The target is the gliding motility lipoprotein GldH from a Saprospirales bacterium.

Target sequence: MKYYIYIAAILFVFTISSCGPNIVYEQEHDLGKSWTYDESAEFAFKIFDPNQEYDVLLTVVHNPNFSHQNFYSNITTTFPTGEVFTDPLSIELANKMGSWLSSCNSKECTLRLLLRDDVKFKDVGEYKISFDQDTREAQLEGIQSLRLSLIEIKK

Starting binder, a 63-residue minibinder: KKKPDYYYDVIVRDANGRRRVVRYAVYYDDDDDGFPYVKIVAGFLFFAAFDDDDAEAYALEER

In silico complex, binder last:
Amino acid sequence: MKYYIYIAAILFVFTISSCGPNIVYEQEHDLGKSWTYDESAEFAFKIFDPNQEYDVLLTVVHNPNFSHQNFYSNITTTFPTGEVFTDPLSIELANKMGSWLSSCNSKECTLRLLLRDDVKFKDVGEYKISFDQDTREAQLEGIQSLRLSLIEIKK
Amino acid sequence: KKKPDYYYDVIVRDANGRRRVVRYAVYYDDDDDGFPYVKIVAGFLFFAAFDDDDAEAYALEER
């Protein structure tokens, strides 16, 4: 009798988890107290269907007392072919008026940055995307974590 | 897709020292979980190599 209760609870949890956006990759990199020049936030994912479109979402959690309105990151992509591209990006946390673009509570601010929408990955295989900070501070404090999410676009 | 509330341009340098303008679209939430979000709409070359249709995304020029 009590085993049926446990089985029903387990099945219930599984059915709830099937009702959301189709996130096919999600990983979080905890940067702790200080993000140094030599610490990379690396993400790796596999693409199976070159015609599937994705949203590529970067979620940045930062301290509410973060001392800048942005930070600079070099973003390095390694393709399944072995090709490597590095592009700099300014990740804007606040608008020109100094108000956060992120959603904050007393402990954390969360920024949602859509790096690309509706992107196809032409090469099948493993991709790597690395984030390195380049903000002219050898130890950048206040960036708590980066999360990279790939969300399938339904047809 | 919604129209952005405003655009925000930032000048960044690439590895060769050339300046690029990166354009961000800023969205304030109107009907979902209430999170504002930011989208890159031009000047970031990273994903242009995946799809020829986005080749214009890096066509923004220095002034």

All structures and binding outcomes here are computed predictions, with no experiments behind them.

## Design 1: Tyr24→Val

The binder's Tyr24, in strand 2, hydrogen-bonds to the backbone of target Ser90 and rests against Glu92. After Tyr24→Val, the predicted affinity is far lower than that of the starting template, and no reliable bound structure emerges. Valine is short and has no hydroxyl, so it probably preserves neither interaction.

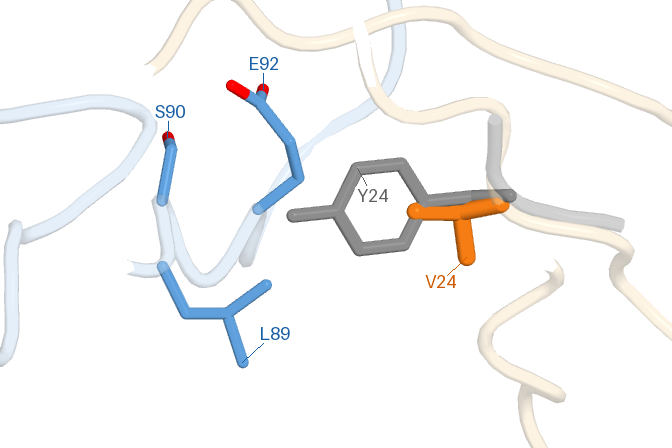
Tyr24→Val near target Leu89, Ser90 and Glu92, with the old side chain gray, the new one orange and the target's residues blue. Dashes in these pictures mark polar contacts in a single prediction; a bond that most other predictions lack is treated as absent in the text.

## Design 2: Val38→Trp

Val38, in binder strand 3, sits against target Leu101 and Leu113, while its backbone pairs with Arg112 and Leu114. Compared with the template, the binder carrying Val38→Trp shows a large predicted loss of affinity and cannot be placed with confidence. The bulky indole likely crowds a spot where the strands must lie close together.

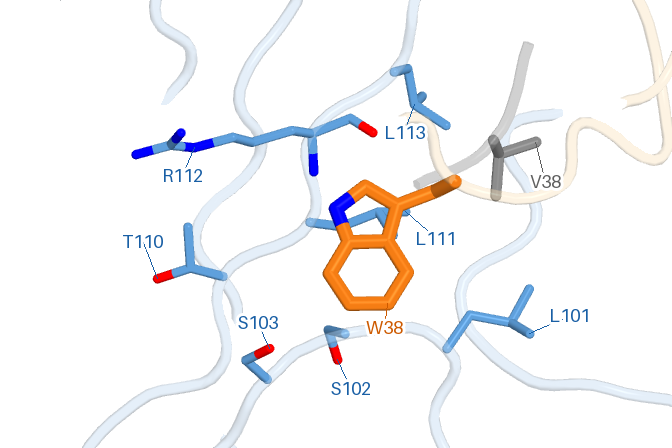
Val38→Trp among target Leu101, Ser103, Arg112 and Leu113.

## Design 3: Tyr8→Phe + Asp52→Asn

Tyr8, in binder strand 1, hydrogen-bonds to target Glu92 and touches Lys96. Asp52, in a loop, has no consistent target partner. Once both mutations are made, the binder is expected to grip more tightly, and it becomes the template.

Phe8 gives up the hydrogen bond, stays against Glu92 and now meets target Leu101, while Asn52 remains free. A more hydrophobic ring may suit that leucine, but the gain belongs to the pair.

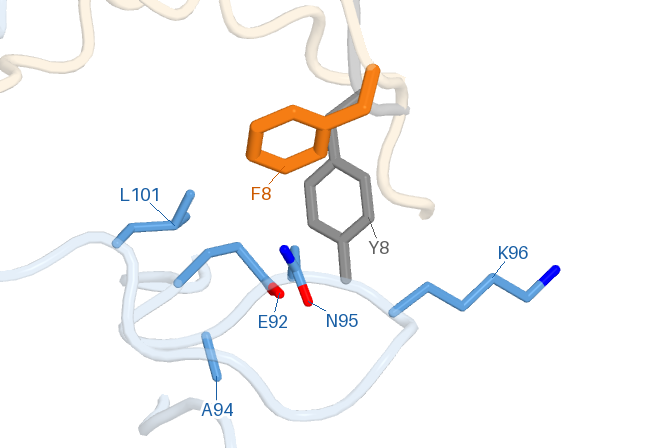
Tyr8→Phe beside target Glu92, Lys96 and Leu101.

## Design 4: Tyr6→Ile

Tyr6, also in binder strand 1, only grazes target Asn95 and Leu101. Bearing Tyr6→Ile, the binder has essentially unchanged predicted strength, so the template stays. Ile6 makes no lasting contact, and binder Phe50 loses target Phe79 and Val119. Position 6 appears to contribute little.

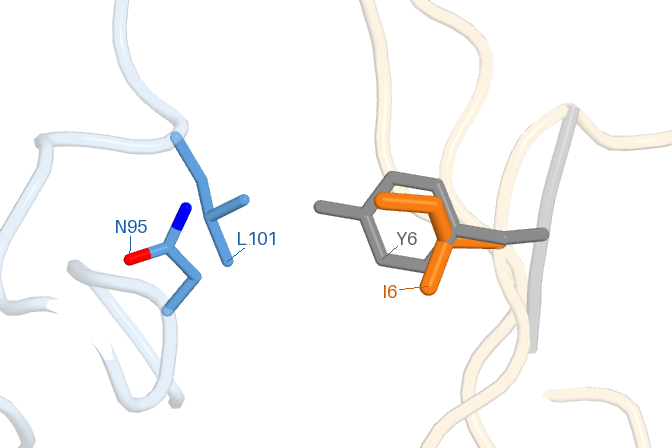
Tyr6→Ile near target Asn95 and Leu101.

## Design 5: Val22→Ala + Tyr37→Trp

Val22, in binder strand 2, brushes target Leu89, and Tyr37, in strand 3, lies against Arg112. After these mutations, the computed affinity is much lower, with no dependable binding arrangement. Tryptophan may fit poorly beside the paired strands, or alanine may weaken the binder's own sheet. The two effects cannot be separated.

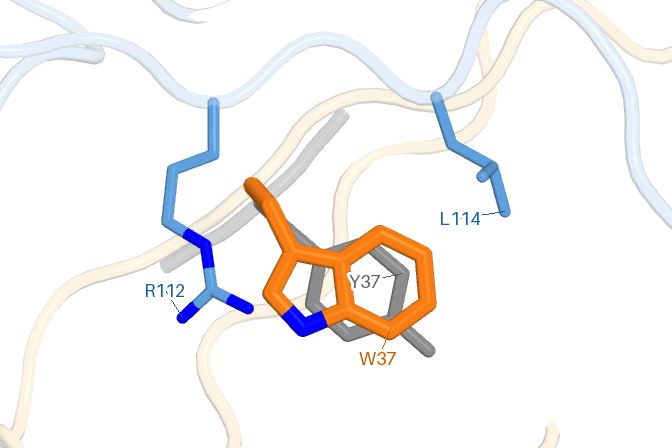
Tyr37→Trp beside target Arg112 and Leu114.

## Design 6: Tyr24→Phe + Phe44→Arg

Binder Tyr24 bonds to the target's Ser90 backbone and contacts Glu92 and Leu113. Phe44, in strand 3, covers target Ile75, Asp87 and Leu89. Relative to the template, this double mutant shows a steep drop in predicted affinity, and its placement is uncertain.

Phe24, like Val24, lacks the hydroxyl. Arg44 could in principle pair with Asp87, but it also brings a charge to two hydrophobic side chains. Either change could be responsible.

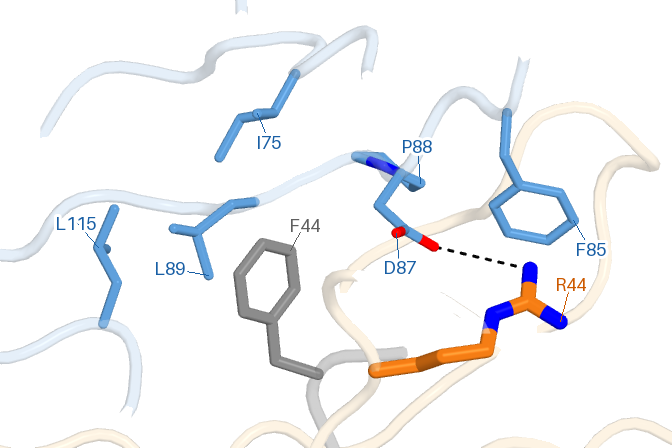
Phe44→Arg near target Ile75, Asp87 and Leu89.

## Design 7: Arg13→Lys + Phe46→Asp

Arg13, in binder strand 1, skims target Pro88. Phe46, in a loop, contacts target Thr77 and Ile129 and makes a backbone hydrogen bond to Asp87. With both replaced, the binder should grip about as tightly as the template in the prediction, and neither mutation is kept.

Lys13 still skims Pro88. Asp46 trades the old contacts for a salt bridge with target Arg116, while binder Asp54 loses its own bridge to that arginine. Exchanging one bridge for another may explain the lack of net gain.

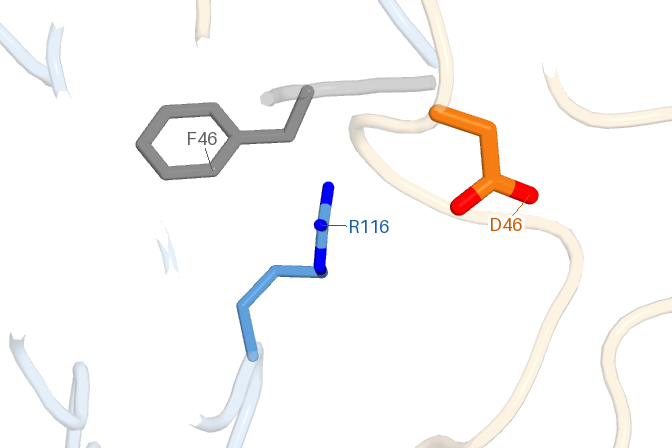
Phe46→Asp beside target Arg116, with the old binder overlaid on the new pose.

## Design 8: Val26→Ala + Lys39→Tyr

Val26, in binder strand 2, touches target Leu101. Lys39, in strand 3, lies along target Leu114 and forms a salt bridge with Asp117. Bearing these substitutions, the binder is predicted to bind less strongly, so they are dropped.

Ala26 no longer reaches Leu101. Tyr39 keeps both neighbors but offers Asp117 only a neutral hydrogen bond. The lost hydrophobic contact, the lost charge pair or both may account for the decline.

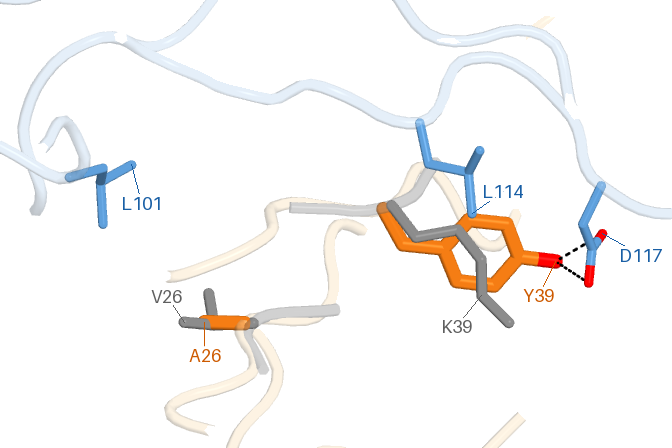
Val26→Ala and Lys39→Tyr with target Leu101, Leu114 and Asp117.

## Design 9: Phe47→Gly

The binder's loop residue Phe47 leans on target Val56, Leu115 and Arg116. After Phe47→Gly, the predicted affinity is higher, making this the new template.

Gly47 forms a backbone hydrogen bond to target Asp87. Binder Leu45 gains Ile75 and Leu115, and binder Val12 gains Ser90, while Phe44 lets go of Ile75 and Leu89. Glycine allows backbone angles that other residues disfavor, which probably lets the loop settle better despite losing a large ring.

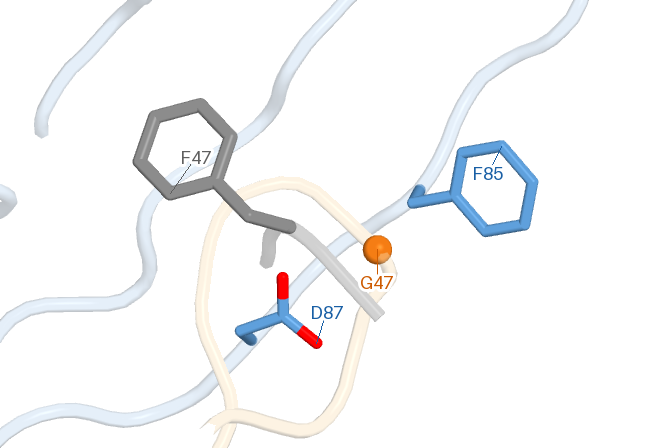
Phe47→Gly near target Phe85 and Asp87, with the old binder superposed on the new pose.

## Design 10: Phe44→Asn + Phe50→His

Binder Phe44 now rests on target Asp87, and Phe50, in strand 4, on Arg116. Compared with the template, the binder carrying both mutations shows a large loss of computed affinity.

Asn44 only just reaches Asp87 and Arg116. His50 lies against target Phe85 and hydrogen-bonds to Glu83, and binder Leu45 gains a backbone bond to Arg116. The new polar interactions apparently cannot make up for removing two hydrophobic rings.

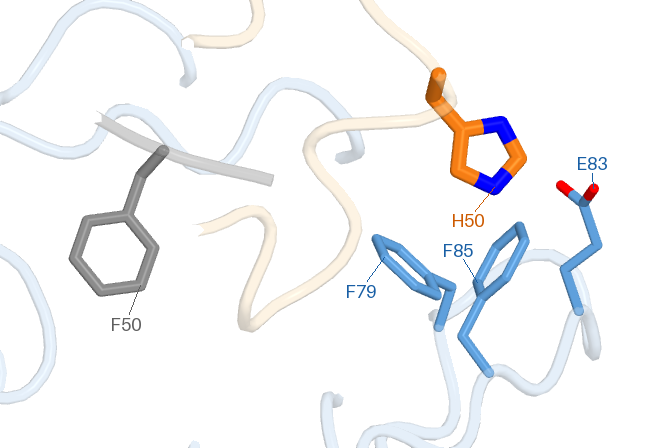
Phe50→His near target Phe79, Glu83 and Phe85, with the old binder overlaid on the new pose.

## Design 11: Ala48→Gly

Ala48, in binder strand 4, has no regular contact with the target. Once Ala48→Gly is made, the modelled grip is about as tight as before, and the template stays. Gly48 finds no partner either, so the benefit of glycine at 47 seems specific to that position.

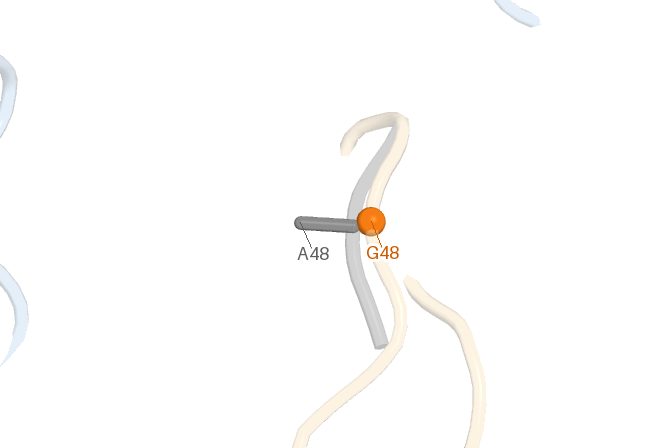
Ala48→Gly, with no target residue close enough to draw.

## Design 12: Val38→Glu

Binder Val38 still sits between target Leu101 and Leu113, with its backbone bonded to Arg112 and Leu114. Bearing Val38→Glu, the binder is predicted to bind far less strongly, and no trustworthy complex results. Burying a carboxylate against leucines is probably costly. Together with Trp38, this suggests the site wants a side chain that is both compact and nonpolar.

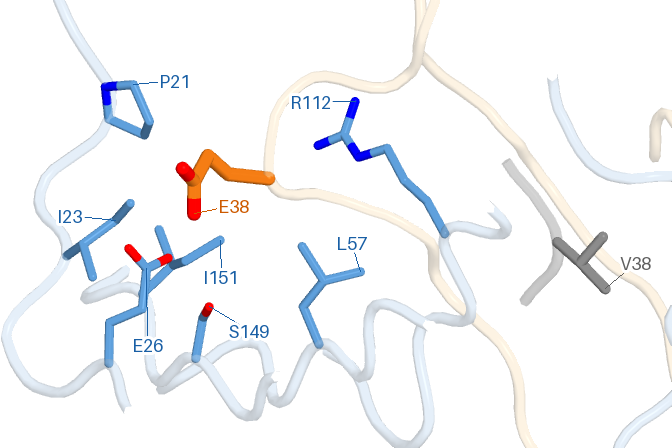
Val38→Glu, with the variant laid onto the earlier design's pose and target Ile23, Glu26, Leu57 and Arg112 among the residues drawn.

## Design 13: Phe35→Lys + Phe44→Asn

The binder's loop residue Phe35 touches target Arg112, and Phe44 touches Asp87. After these mutations, the predicted affinity is lower, and the template is retained.

The binder shifts on the target. Lys35 stays against Arg112 and adds a backbone hydrogen bond, but Asn44 merely grazes Leu89 and Leu115, and binder Leu45 loses Ile75 and Leu115. Asn44 has now appeared in two weaker predictions, making it the likelier cause.

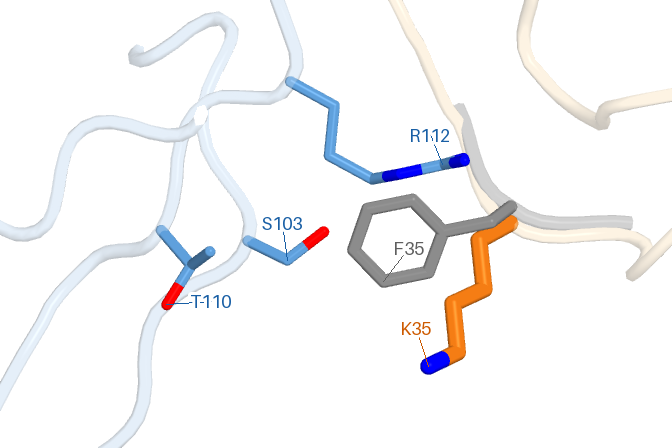
Phe35→Lys near target Ser103, Thr110 and Arg112.

## Design 14: Asp14→Asn + Phe44→Leu

Asp14, in binder strand 1, contacts target Pro88, while Phe44 contacts Asp87. Against the template, this pair shows a loss of predicted affinity and is not kept.

Both new residues retain those partners, but binder Val12 loses Ser90 and Leu45 loses Ile75. The ring at 44 may hold its neighbors in place in a way leucine cannot, though Asn14 could also contribute.

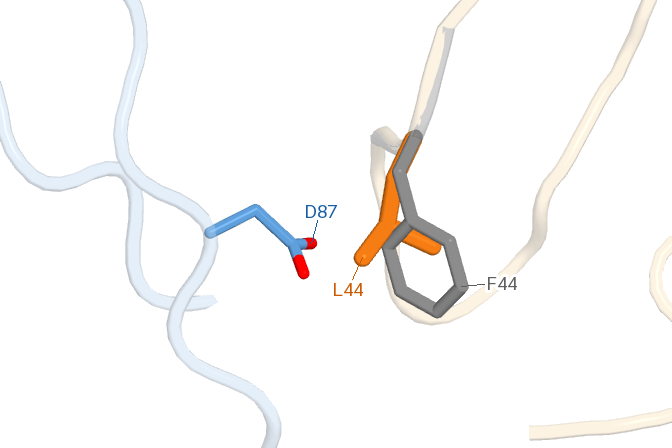
Phe44→Leu beside target Asp87.

## Design 15: Phe46→Leu + Phe50→Gln

Binder Phe46 now contacts target Val56, Leu115, Arg116 and Ile129, with a backbone bond to Asp87. Phe50 lies against Arg116. Once both are mutated, the binder is expected to hold on about as tightly as the template, which stays.

Leu46 keeps Val56 and Arg116, and Gln50 touches Arg116 and Val119. Binder Phe44 takes over Ile75 and Leu115 from Leu45. The loop seems able to redistribute its contacts, so neither replaced ring looks essential.

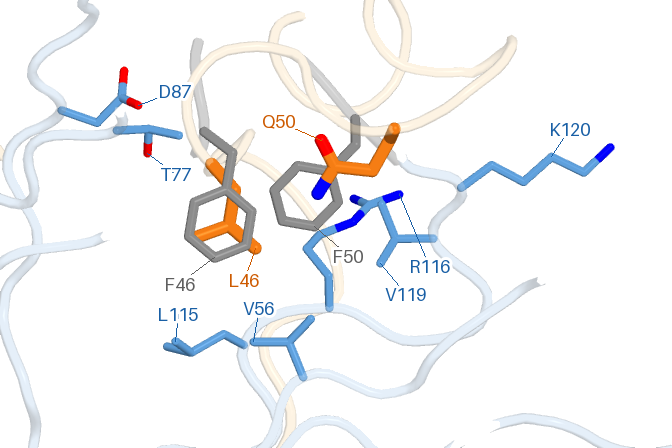
Phe46→Leu and Phe50→Gln with target Val56, Asp87, Leu115, Arg116 and Val119.

## Design 16: Phe35→Lys + Phe46→Met

Binder Phe35 rests on target Arg112, and Phe46 on Val56, Leu115, Arg116 and Ile129. Bearing these two substitutions, the binder is predicted to bind more strongly and becomes the template.

Lys35 stays against Arg112. Met46 moves to target Thr77 and keeps the backbone bond to Asp87. A flexible methionine may sit more comfortably here, but the contacts do not clearly explain the gain, and neither mutation is tried alone.

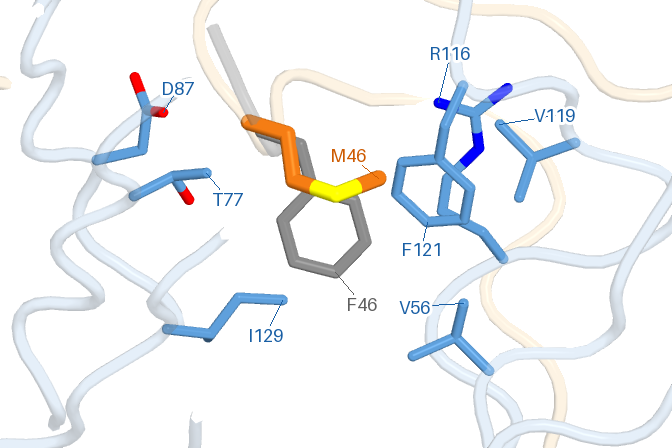
Phe46→Met among target Val56, Thr77, Asp87, Arg116 and Ile129.

## Design 17: Val10→Arg + Asp29→Lys

Val10, in binder strand 1, touches target Glu92, while the loop residue Asp29 has no stable partner. After these mutations, the computed affinity is higher, and both enter the template.

Arg10 keeps the contact with Glu92 and adds a salt bridge. Binder Val12 gains target Tyr72, although Phe8 loses Leu101. The new charge pair is the natural explanation, but Lys29, still off the interface, could help by changing the binder's net charge.

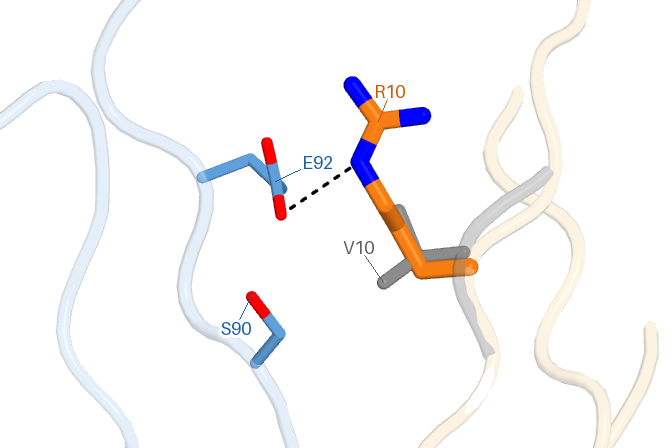
Val10→Arg beside target Ser90 and Glu92.

## Design 18: Met46→Phe + Ala59→Glu

Binder Met46 touches target Thr77 and Arg116, and its backbone bonds to Asp87. Ala59, in a loop, makes no persistent contact. Compared with the template, the binder carrying both mutations shows a loss of predicted affinity, so neither is kept.

The binder repositions. Phe46 returns to Val56, Leu115 and Ile129 but loses the Asp87 bond, and Glu59 stays free. Binder Val12, Leu45 and Phe50 each lose a partner, though Phe44 and Arg20 gain some. This fits a preference for methionine at 46, without ruling out an effect of Glu59.

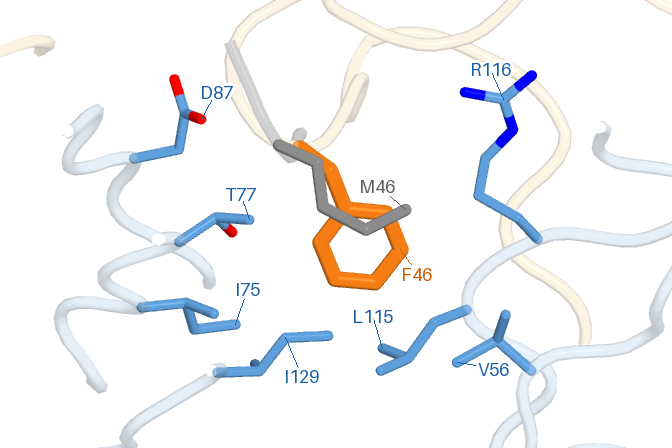
Met46→Phe among target Val56, Thr77, Asp87, Leu115 and Ile129.

## What the predictions favor

The best binder is design 17, with a confidently modelled interface and far higher predicted affinity than the start. It carries Tyr8→Phe + Val10→Arg + Asp29→Lys + Phe35→Lys + Phe46→Met + Phe47→Gly + Asp52→Asn.

Final sequence: KKKPDYYFDRIVRDANGRRRVVRYAVYYKDDDDGKPYVKIVAGFLMGAAFDNDDAEAYALEER

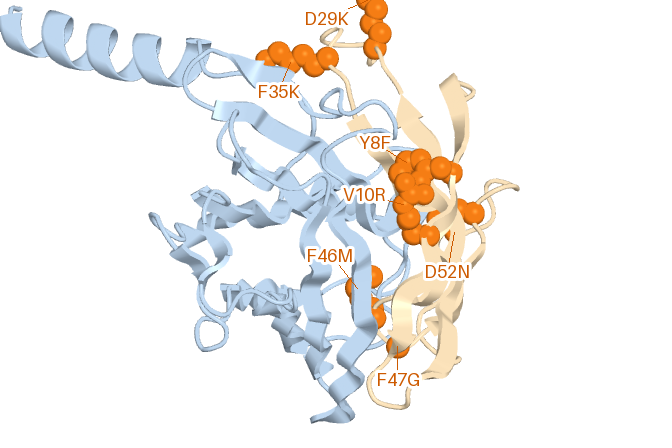
The final complex, with the target pale blue, the binder pale orange and the side chains that differ from the start as orange spheres.

The predictions favor a binder whose strand 3 pairs with the target's backbone at Arg112 and Leu114. That calls for a compact hydrophobic residue at binder position 38, where both tryptophan and glutamate fare very poorly. Binder Ile40 and Val26 extend the nonpolar contact across target Leu89, Leu101, Leu113 and Leu115.

Around this core, the models favor Tyr24, whose hydroxyl can reach the target's Ser90 backbone, and positive side chains facing target acids: Arg10 at Glu92 and Lys39 at Asp117. The evidence for those two charges comes from paired mutations.

Near target Asp87, they favor glycine at binder position 47 and, more tentatively, methionine at 46, both making backbone hydrogen bonds. Phe44 is best retained, since every design replacing it has weaker predicted binding, though always alongside another mutation. Binder positions 6 and 48 tolerate the changes tried.

The main things to avoid are bulk or charge at 38, losing the tyrosine at 24, and trading the ring at 44 for a smaller or polar side chain.